# Shaping a nanobody against red algal profilin

A tryptophan near the N terminus is the landmark of this site on profilin, an actin-binding protein, here from red algae (Rhodophyta). It sits among other aromatic residues where the two ends of the chain come together.

Target sequence: MSWQSYIDDNLLASGFCYAAICGFDGSPWANSPGFQLLPEEATLLSKVLSEGNIDTIASNGFTVAGQKYAFTRADLDDEEAAPSIQGRCKEEGLSGRGLIVMKSNQALIVGVHDPEYTSATFRQVNLDMTNLANYLMENGF

Starting nanobody (VHH): QLQLVESGGGLVQAGGSMRLSCAASRNIDNMLTGWHRQAPGKQRELVAKILFGITLYADSVKGRFTISRDNTKNTVYLQMNSLKVEDTAVYYCAASEFSRTEEYWGQGTQVTVSS

Computed backbone of the complex, before any changes:
Amino acid sequence: MSWQSYIDDNLLASGFCYAAICGFDGSPWANSPGFQLLPEEATLLSKVLSEGNIDTIASNGFTVAGQKYAFTRADLDDEEAAPSIQGRCKEEGLSGRGLIVMKSNQALIVGVHDPEYTSATFRQVNLDMTNLANYLMENGF
Amino acid sequence: QLQLVESGGGLVQAGGSMRLSCAASRNIDNMLTGWHRQAPGKQRELVAKILFGITLYADSVKGRFTISRDNTKNTVYLQMNSLKVEDTAVYYCAASEFSRTEEYWGQGTQVTVSS
């Protein structure tokens, strides 16, 4: 058993089409096939989530696994919940894709939702990732 | 239902070593497991946790204690080296799982470190 079971049995089963759990430097703990963050992507998002300064990503967007996203939302002000960022894919033909990144005490938890690949709503996958991230935070992970 | 039973405690001289074991009554592969301790007159405190090979330690035990797990035996271990008198406490094994609300605790095992 490994961190991959959180990918397979919780995140993908919830309705994410891609998911990853990685260190703040991008080192992979587990991921769906072919879905890894670049080190510069993980470092940027970790800094935004820890420091709460969204200015650059709100102005310029950001990338995850090399794909471009427009910033849409951050939830950074609930001290009892994992901080999170949401985005919408800017790649041609993929505008239906949503992105969620959450930060626990030790990891980034990342998921891509695409309504072409699942009947689960973005709200549902967000709730399921939130439950996992909060569990990890509450236990020091 | 999960039962946790600690063993391996006892009396040891300062500077010595001791290994605690926590036997689980069923499979614990997907569970967060760990050790806590409670010294006389103090609140129970975390000693160490392990989840999928990632470990956490209290600052007071880093470098001296090692948590490990043998999933084939459903057993969690705490290797305690360079023991100090302040490590004297009842040590409790604990387990929980993400998809479940229950937390499970053992009855505790006494560790006494003499000078």
């Amino acid at each position: 058993m490994s961190w991959q079971s959180y990918i397979d049995d919780n995140l993908l089963a919830s309705g994410f089409c891609y998911a990853a759990i990685c260190g703040f430097d991008g080192s992979p703990w587990a991921n769906s096939p072919g879905f890894q963050l670049l080190p510069e992507e993980a470092t940027l998002l970790s800094k935004v989530l820890s420091e709460g300064n969204i200015d650059t990503i709100a102005s310029n967007g950001f990338t995850v696994a090399g794909q471009k996203y427009a910033f849409t939302r951050a939830d950074l002000d609930d001290e009892e919940a994992a901080p999170s960022i949401q985005g919408r894919c800017k790649e041609e033909g993929l505008s239906g894709r949503g992105l969620i990144v959450m930060k626990s005490n030790q990891a980034l938890i990342v998921g891509v939702h695409d309504p072409e690949y699942t009947s689960a709503t973005f709200r549902q996958v967000n709730l399921d990732m939130t439950n996992l991230a909060n569990y990890l935070m509450e236990n020091g992970f | 239902q999960l039962q946790l039973v600690e063993s391996g405690g006892g009396l040891v001289q300062a500077g010595g070593s001791m290994r605690l074991s926590c036997a689980a009554s069923r499979n614990i592969d997907n569970m967060l497991t760990g050790w806590h301790r409670q010294a006389p007159g103090k609140q129970r405190e975390l000693v160490a946790k392990i989840l999928f090979g990632i470990t956490l330690y209290a600052d007071s035990v880093k470098g001296r204690f090692t948590i490990s797990r043998d999933n084939t035996k459903n057993t969690v271990y705490l290797q305690m080296n360079s023991l100090k008198v302040e490590d004297t406490a009842v040590y409790y094994c604990a387990a929980s799982e993400f998809s479940r609300t229950e937390e499970y605790w053992g009855q505790g095992t006494q560790v006494t470190v003499s000078s």

The site included target W3 and Y6 in the first helix, Y135 and N139 in the last, and F141 at the C terminus. Numbering is sequential along each chain, with no antibody scheme. Every structure and effect on binding below was computed rather than measured. Each variant was compared with the parent, meaning the best design up to that point.

## 1. K49R

The predicted call on K49R was reduced binding. In CDR2, lysine had hydrogen-bonded to target N139 and rested against F141. Arginine touched both and bonded to the N139 backbone, so the contacts did not clearly explain the loss.

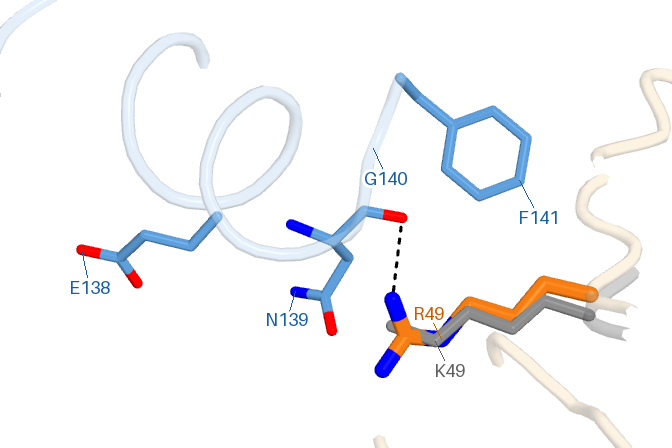
K49R, with the old side chain gray, the new one orange, and target residues including N139 and F141 blue. Only one of the repeated predictions is pictured each time, with dashes for its possible hydrogen bonds; a bond that most other predictions lack is treated as absent in the text.

## 2. F98L

F98L made predicted binding much weaker. This CDR3 phenylalanine had bridged the target's terminal helices, contacting Y6 and N10 on one and N131, L132 and Y135 on the other. Leucine gave no reliable model of the complex, perhaps because it could not fill the ring's space.

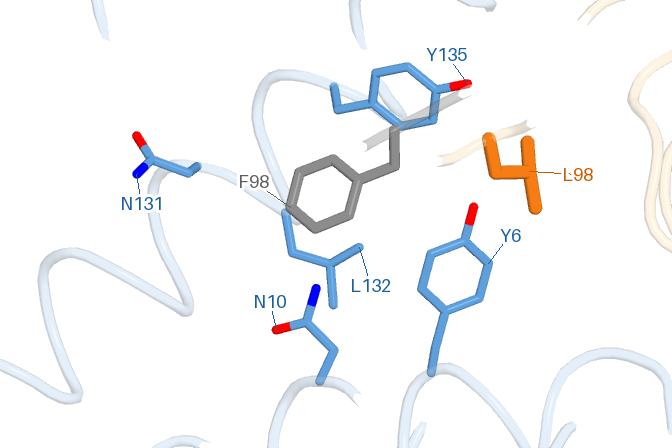
F98L among target Y6, N10, L132 and Y135.

## 3. L51I, S96N and F98I

With L51I, S96N and F98I together, expected affinity fell sharply. In the parent, L51 had touched target W3 and F141, S96 had hydrogen-bonded to Y135, and F98 had spanned the helices. The variant could not be placed with confidence. Losing the ring was a plausible cause given F98L, but the three effects were not separated.

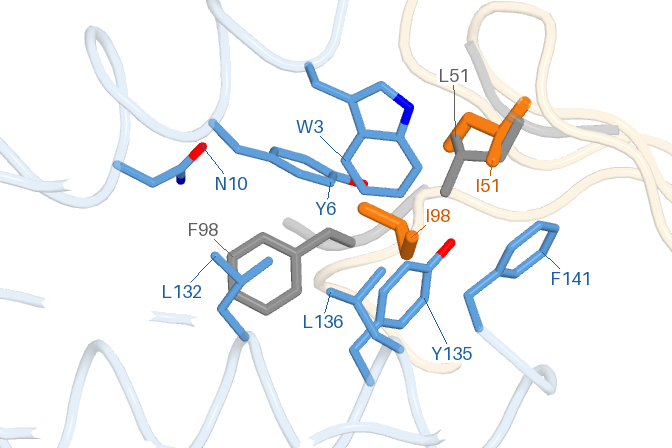
F98I and L51I overlaid on the parent's pose, near target W3, Y6, Y135 and F141.

## 4. F52D

The binding outlook for F52D was likely negative. The CDR2 phenylalanine had covered target M1, S2, W3 and Y6, with a backbone hydrogen bond to W3. Aspartate touched only W3. Binder L51 took over the backbone bond and reached Y6 but left F141, which apparently did not make up for the missing ring.

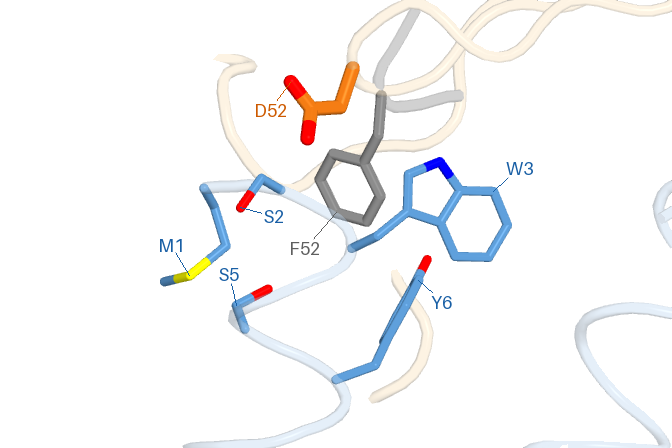
F52D beside target M1, S2, W3 and Y6.

## 5. F52L

Predicted affinity after F52L stood far below the parent's. No dependable bound arrangement emerged, suggesting that hydrophobicity alone could not replace the ring's fit against the target's N terminus.

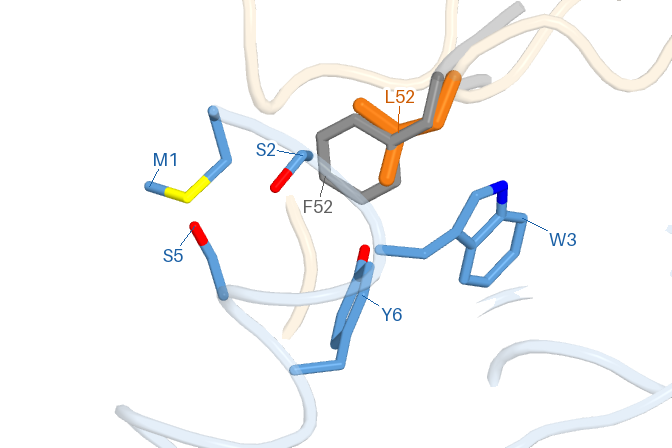
F52L beside target M1, S2, W3 and Y6.

## 6. L56Q

For L56Q, the prediction came back as reduced binding. The CDR2 leucine had lain against target G140 and F141, and glutamine kept only G140. Binder T55 gained a backbone hydrogen bond to target Q106, but the long, flexible glutamine may have fitted poorly.

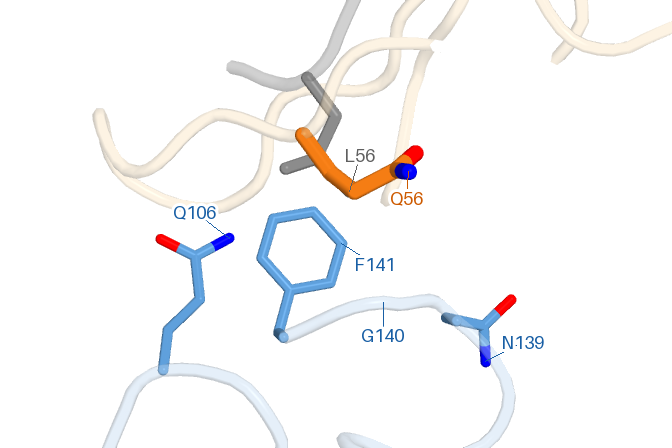
L56Q near target Q106, G140 and F141.

## 7. S96N

S96N made modelled binding stronger, and the variant became the parent. Both side chains hydrogen-bonded from CDR3 to target Y135. The longer amide may have offered better geometry, though the unchanged partner left the reason open.

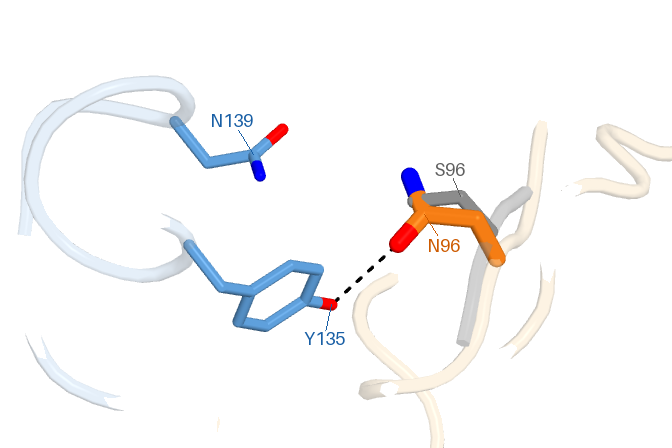
S96N with target Y135 and N139.

## 8. L56N

Once the binder carried L56N, its expected affinity rose, and the change was kept alongside S96N. Like glutamine, asparagine retained target G140 and gave up F141, while binder T55 gained its backbone bond to Q106. Binder N30 lost a hydrogen bond to target S5. The shorter amide perhaps fitted better, but the local contacts did not distinguish it from glutamine, and the parents differed.

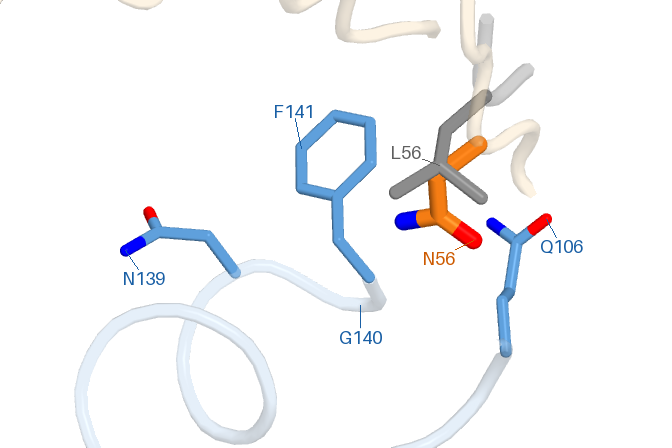
L56N near target Q106, G140 and F141.

## 9. F98W

The computed outlook for F98W was strongly negative. Tryptophan still met target Y6, L132 and Y135 but lost N10 and N131, and binder L32 came away from Y135. The larger ring probably sat badly between the helices despite being aromatic.

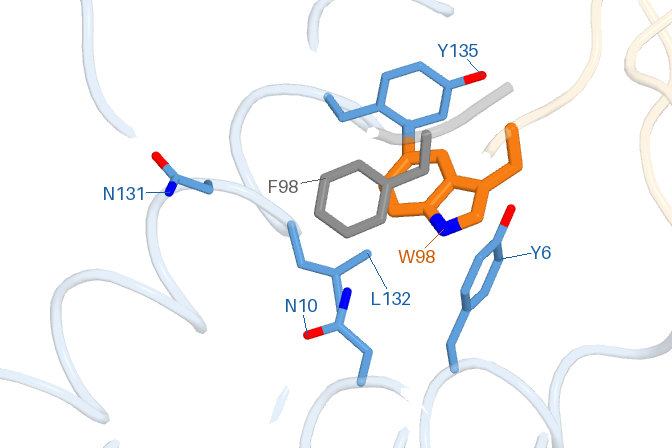
F98W among target Y6, N10, N131, L132 and Y135.

## 10. L32V, I54R and E97Q

After L32V, I54R and E97Q, predicted affinity stood above the parent's, and all three were carried forward. Each kept its predecessor's target neighbours: Y135, N139 and F141 for V32 in CDR1; W3, W29 and F141 for R54 in CDR2; and a glancing contact with Y135 for Q97 in CDR3.

The new hydrogen bonds lay elsewhere, from binder N56 to the backbone of target N139 and G140, and from the binder's N96 backbone to Y135. The loops may have settled more snugly, but no single change could be credited.

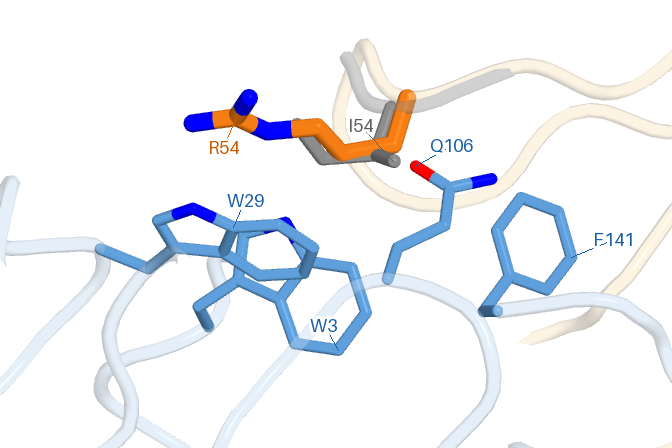
I54R against target W3, W29 and F141.

## 11. L51K

The predicted verdict on L51K was greatly reduced binding. By now this CDR2 leucine nestled among target W3, Y6 and F141. Lysine yielded no trustworthy pose, plausibly because burying a charge in that hydrophobic patch was costly.

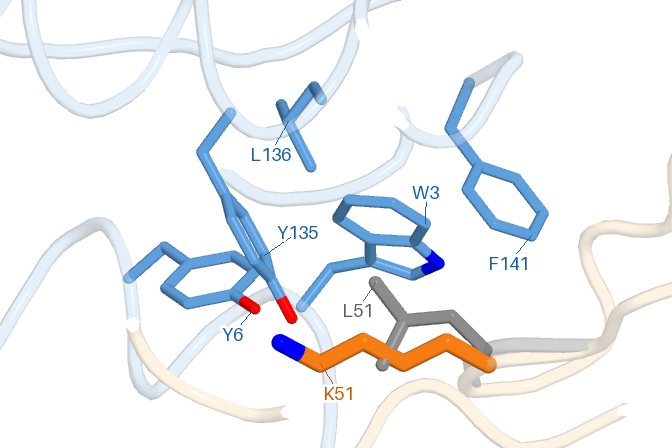
L51K overlaid on the parent's pose, among target W3, Y6 and F141.

## 12. D29E, R54A and N96H

Together, D29E, R54A and N96H made computed binding weaker. In CDR1, E29 added a hydrogen bond to the backbone of target M1, but A54 lost target W3, and H96 lacked asparagine's side-chain bonds to Y135 and N139. Binder V32 gained a backbone bond to Y135, while F52 and N56 lost their hydrogen bonds to the target. The losses seemed to outweigh the gains, with no one change isolated as the cause.

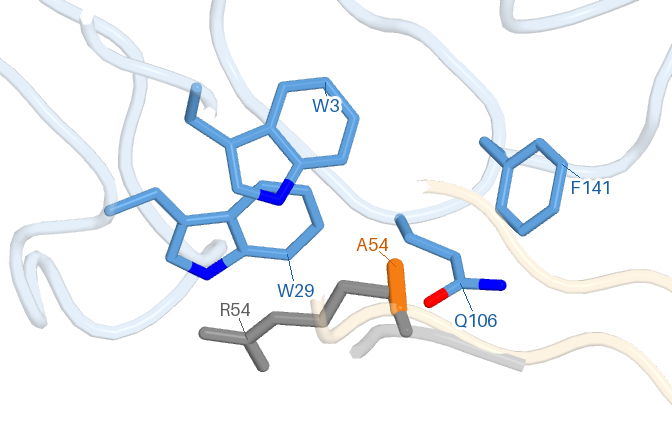
R54A against target W3, W29 and F141.

## 13. N30D

With N30D, expected affinity held about steady, and the parent was retained. Either side chain touched target M1 from CDR1, suggesting that this contact tolerated a negative charge without benefiting from it.

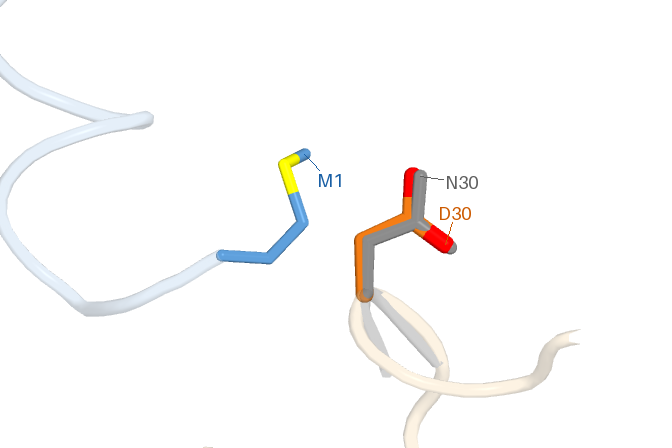
N30D next to target M1.

## 14. F98R

The binding forecast for F98R was very unfavorable. Phenylalanine had packed across both target helices and made a backbone hydrogen bond to Y135, whereas arginine produced no convincing complex. A flexible, charged side chain was presumably a poor substitute for the compact ring.

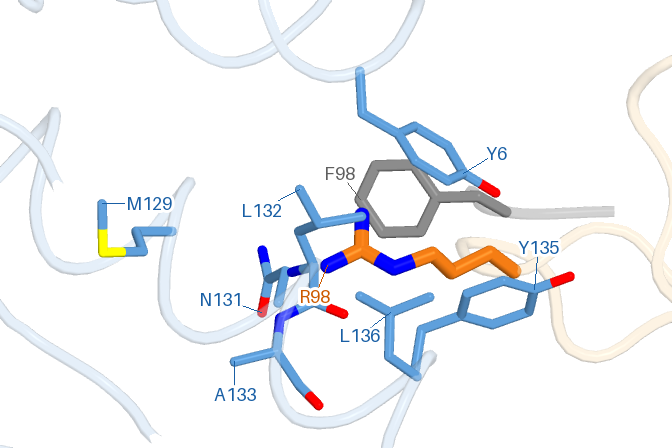
F98R overlaid on the parent's pose, near target Y6, N131, L132 and Y135.

## 15. F52V

Modelled affinity after F52V stood below the parent's. Valine kept target S2, W3 and the backbone bond to W3, but missed M1 and Y6, and binder L51 also lost Y6. Reduced coverage was a likely cause, although it did not explain why leucine had suffered more than valine or aspartate.

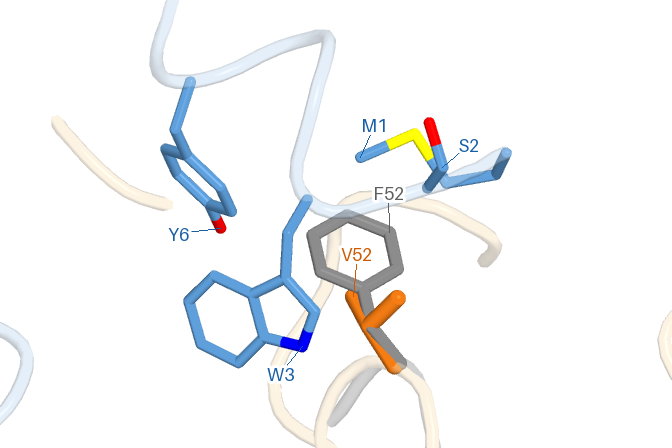
F52V beside target M1, S2, W3 and Y6.

## 16. L51F

The prediction for L51F was a steep drop in binding. The ring kept target W3, Y6 and F141 and added Y135 and L136, yet binder F98 lost target N10. The extra bulk may have crowded the space shared with F98, so touching more residues did not mean fitting better.

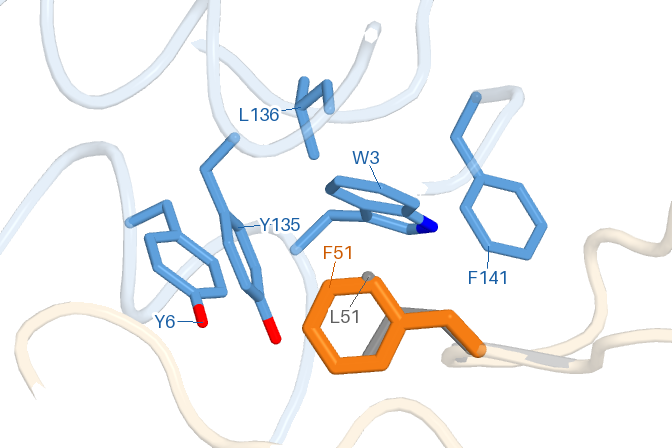
L51F among target W3, Y6, Y135, L136 and F141.

## 17. R54F

R54F made predicted binding far weaker. Phenylalanine met target W3, W29 and F141 just as arginine had. However, binder L51 lost Y6, and F52 and T55 lost their backbone bonds to target W3 and Q106. The rigid ring may have displaced CDR2, at a cost exceeding the new backbone bonds from binder N30 to Y6 and V32 to Y135.

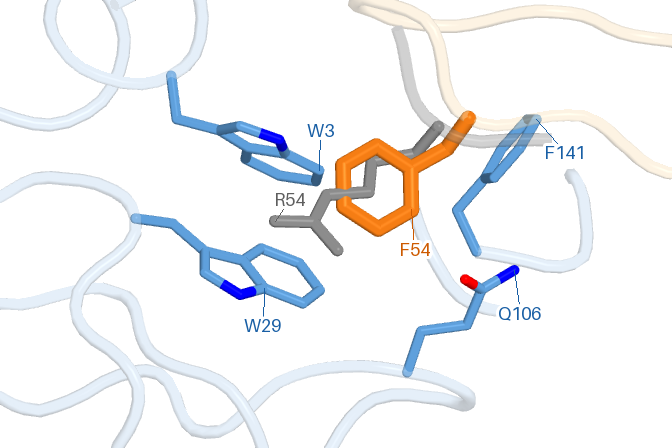
R54F against target W3, W29 and F141.

## The best design and what the target wants

The best design carried L32V, I54R, L56N, S96N and E97Q. It was predicted to bind far better than the start, with a confidently modelled interface.

Final sequence: QLQLVESGGGLVQAGGSMRLSCAASRNIDNMVTGWHRQAPGKQRELVAKILFGRTNYADSVKGRFTISRDNTKNTVYLQMNSLKVEDTAVYYCAANQFSRTEEYWGQGTQVTVSS

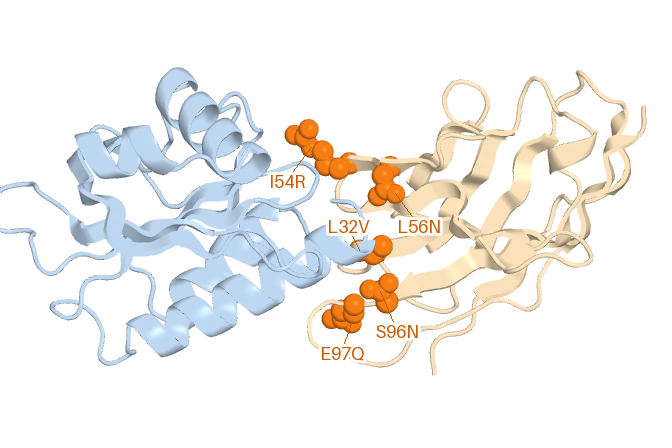
The final complex, with the target pale blue, the binder pale orange, and side chains that differ from the start as orange spheres.

The predictions favored a closely fitted hydrophobic core on the binder: phenylalanine at 98 between the terminal helices, phenylalanine at 52 over the target's N terminus, and leucine at 51 among target W3, Y6 and F141.

Around that core, they favored asparagines at binder positions 56 and 96, hydrogen-bonding to the target's Y135 to G140 stretch, and lysine over arginine at 49. Arginine at 54 suited target W3, W29 and F141 far better than phenylalanine, although its gain over isoleucine came only together with V32 and Q97. Position 30 accepted asparagine or aspartate.

The predictions argued against shrinking or charging positions 52 and 98, adding bulk at 51 or 98, and putting lysine at 51. They favored keeping that core intact and refining the residues around it.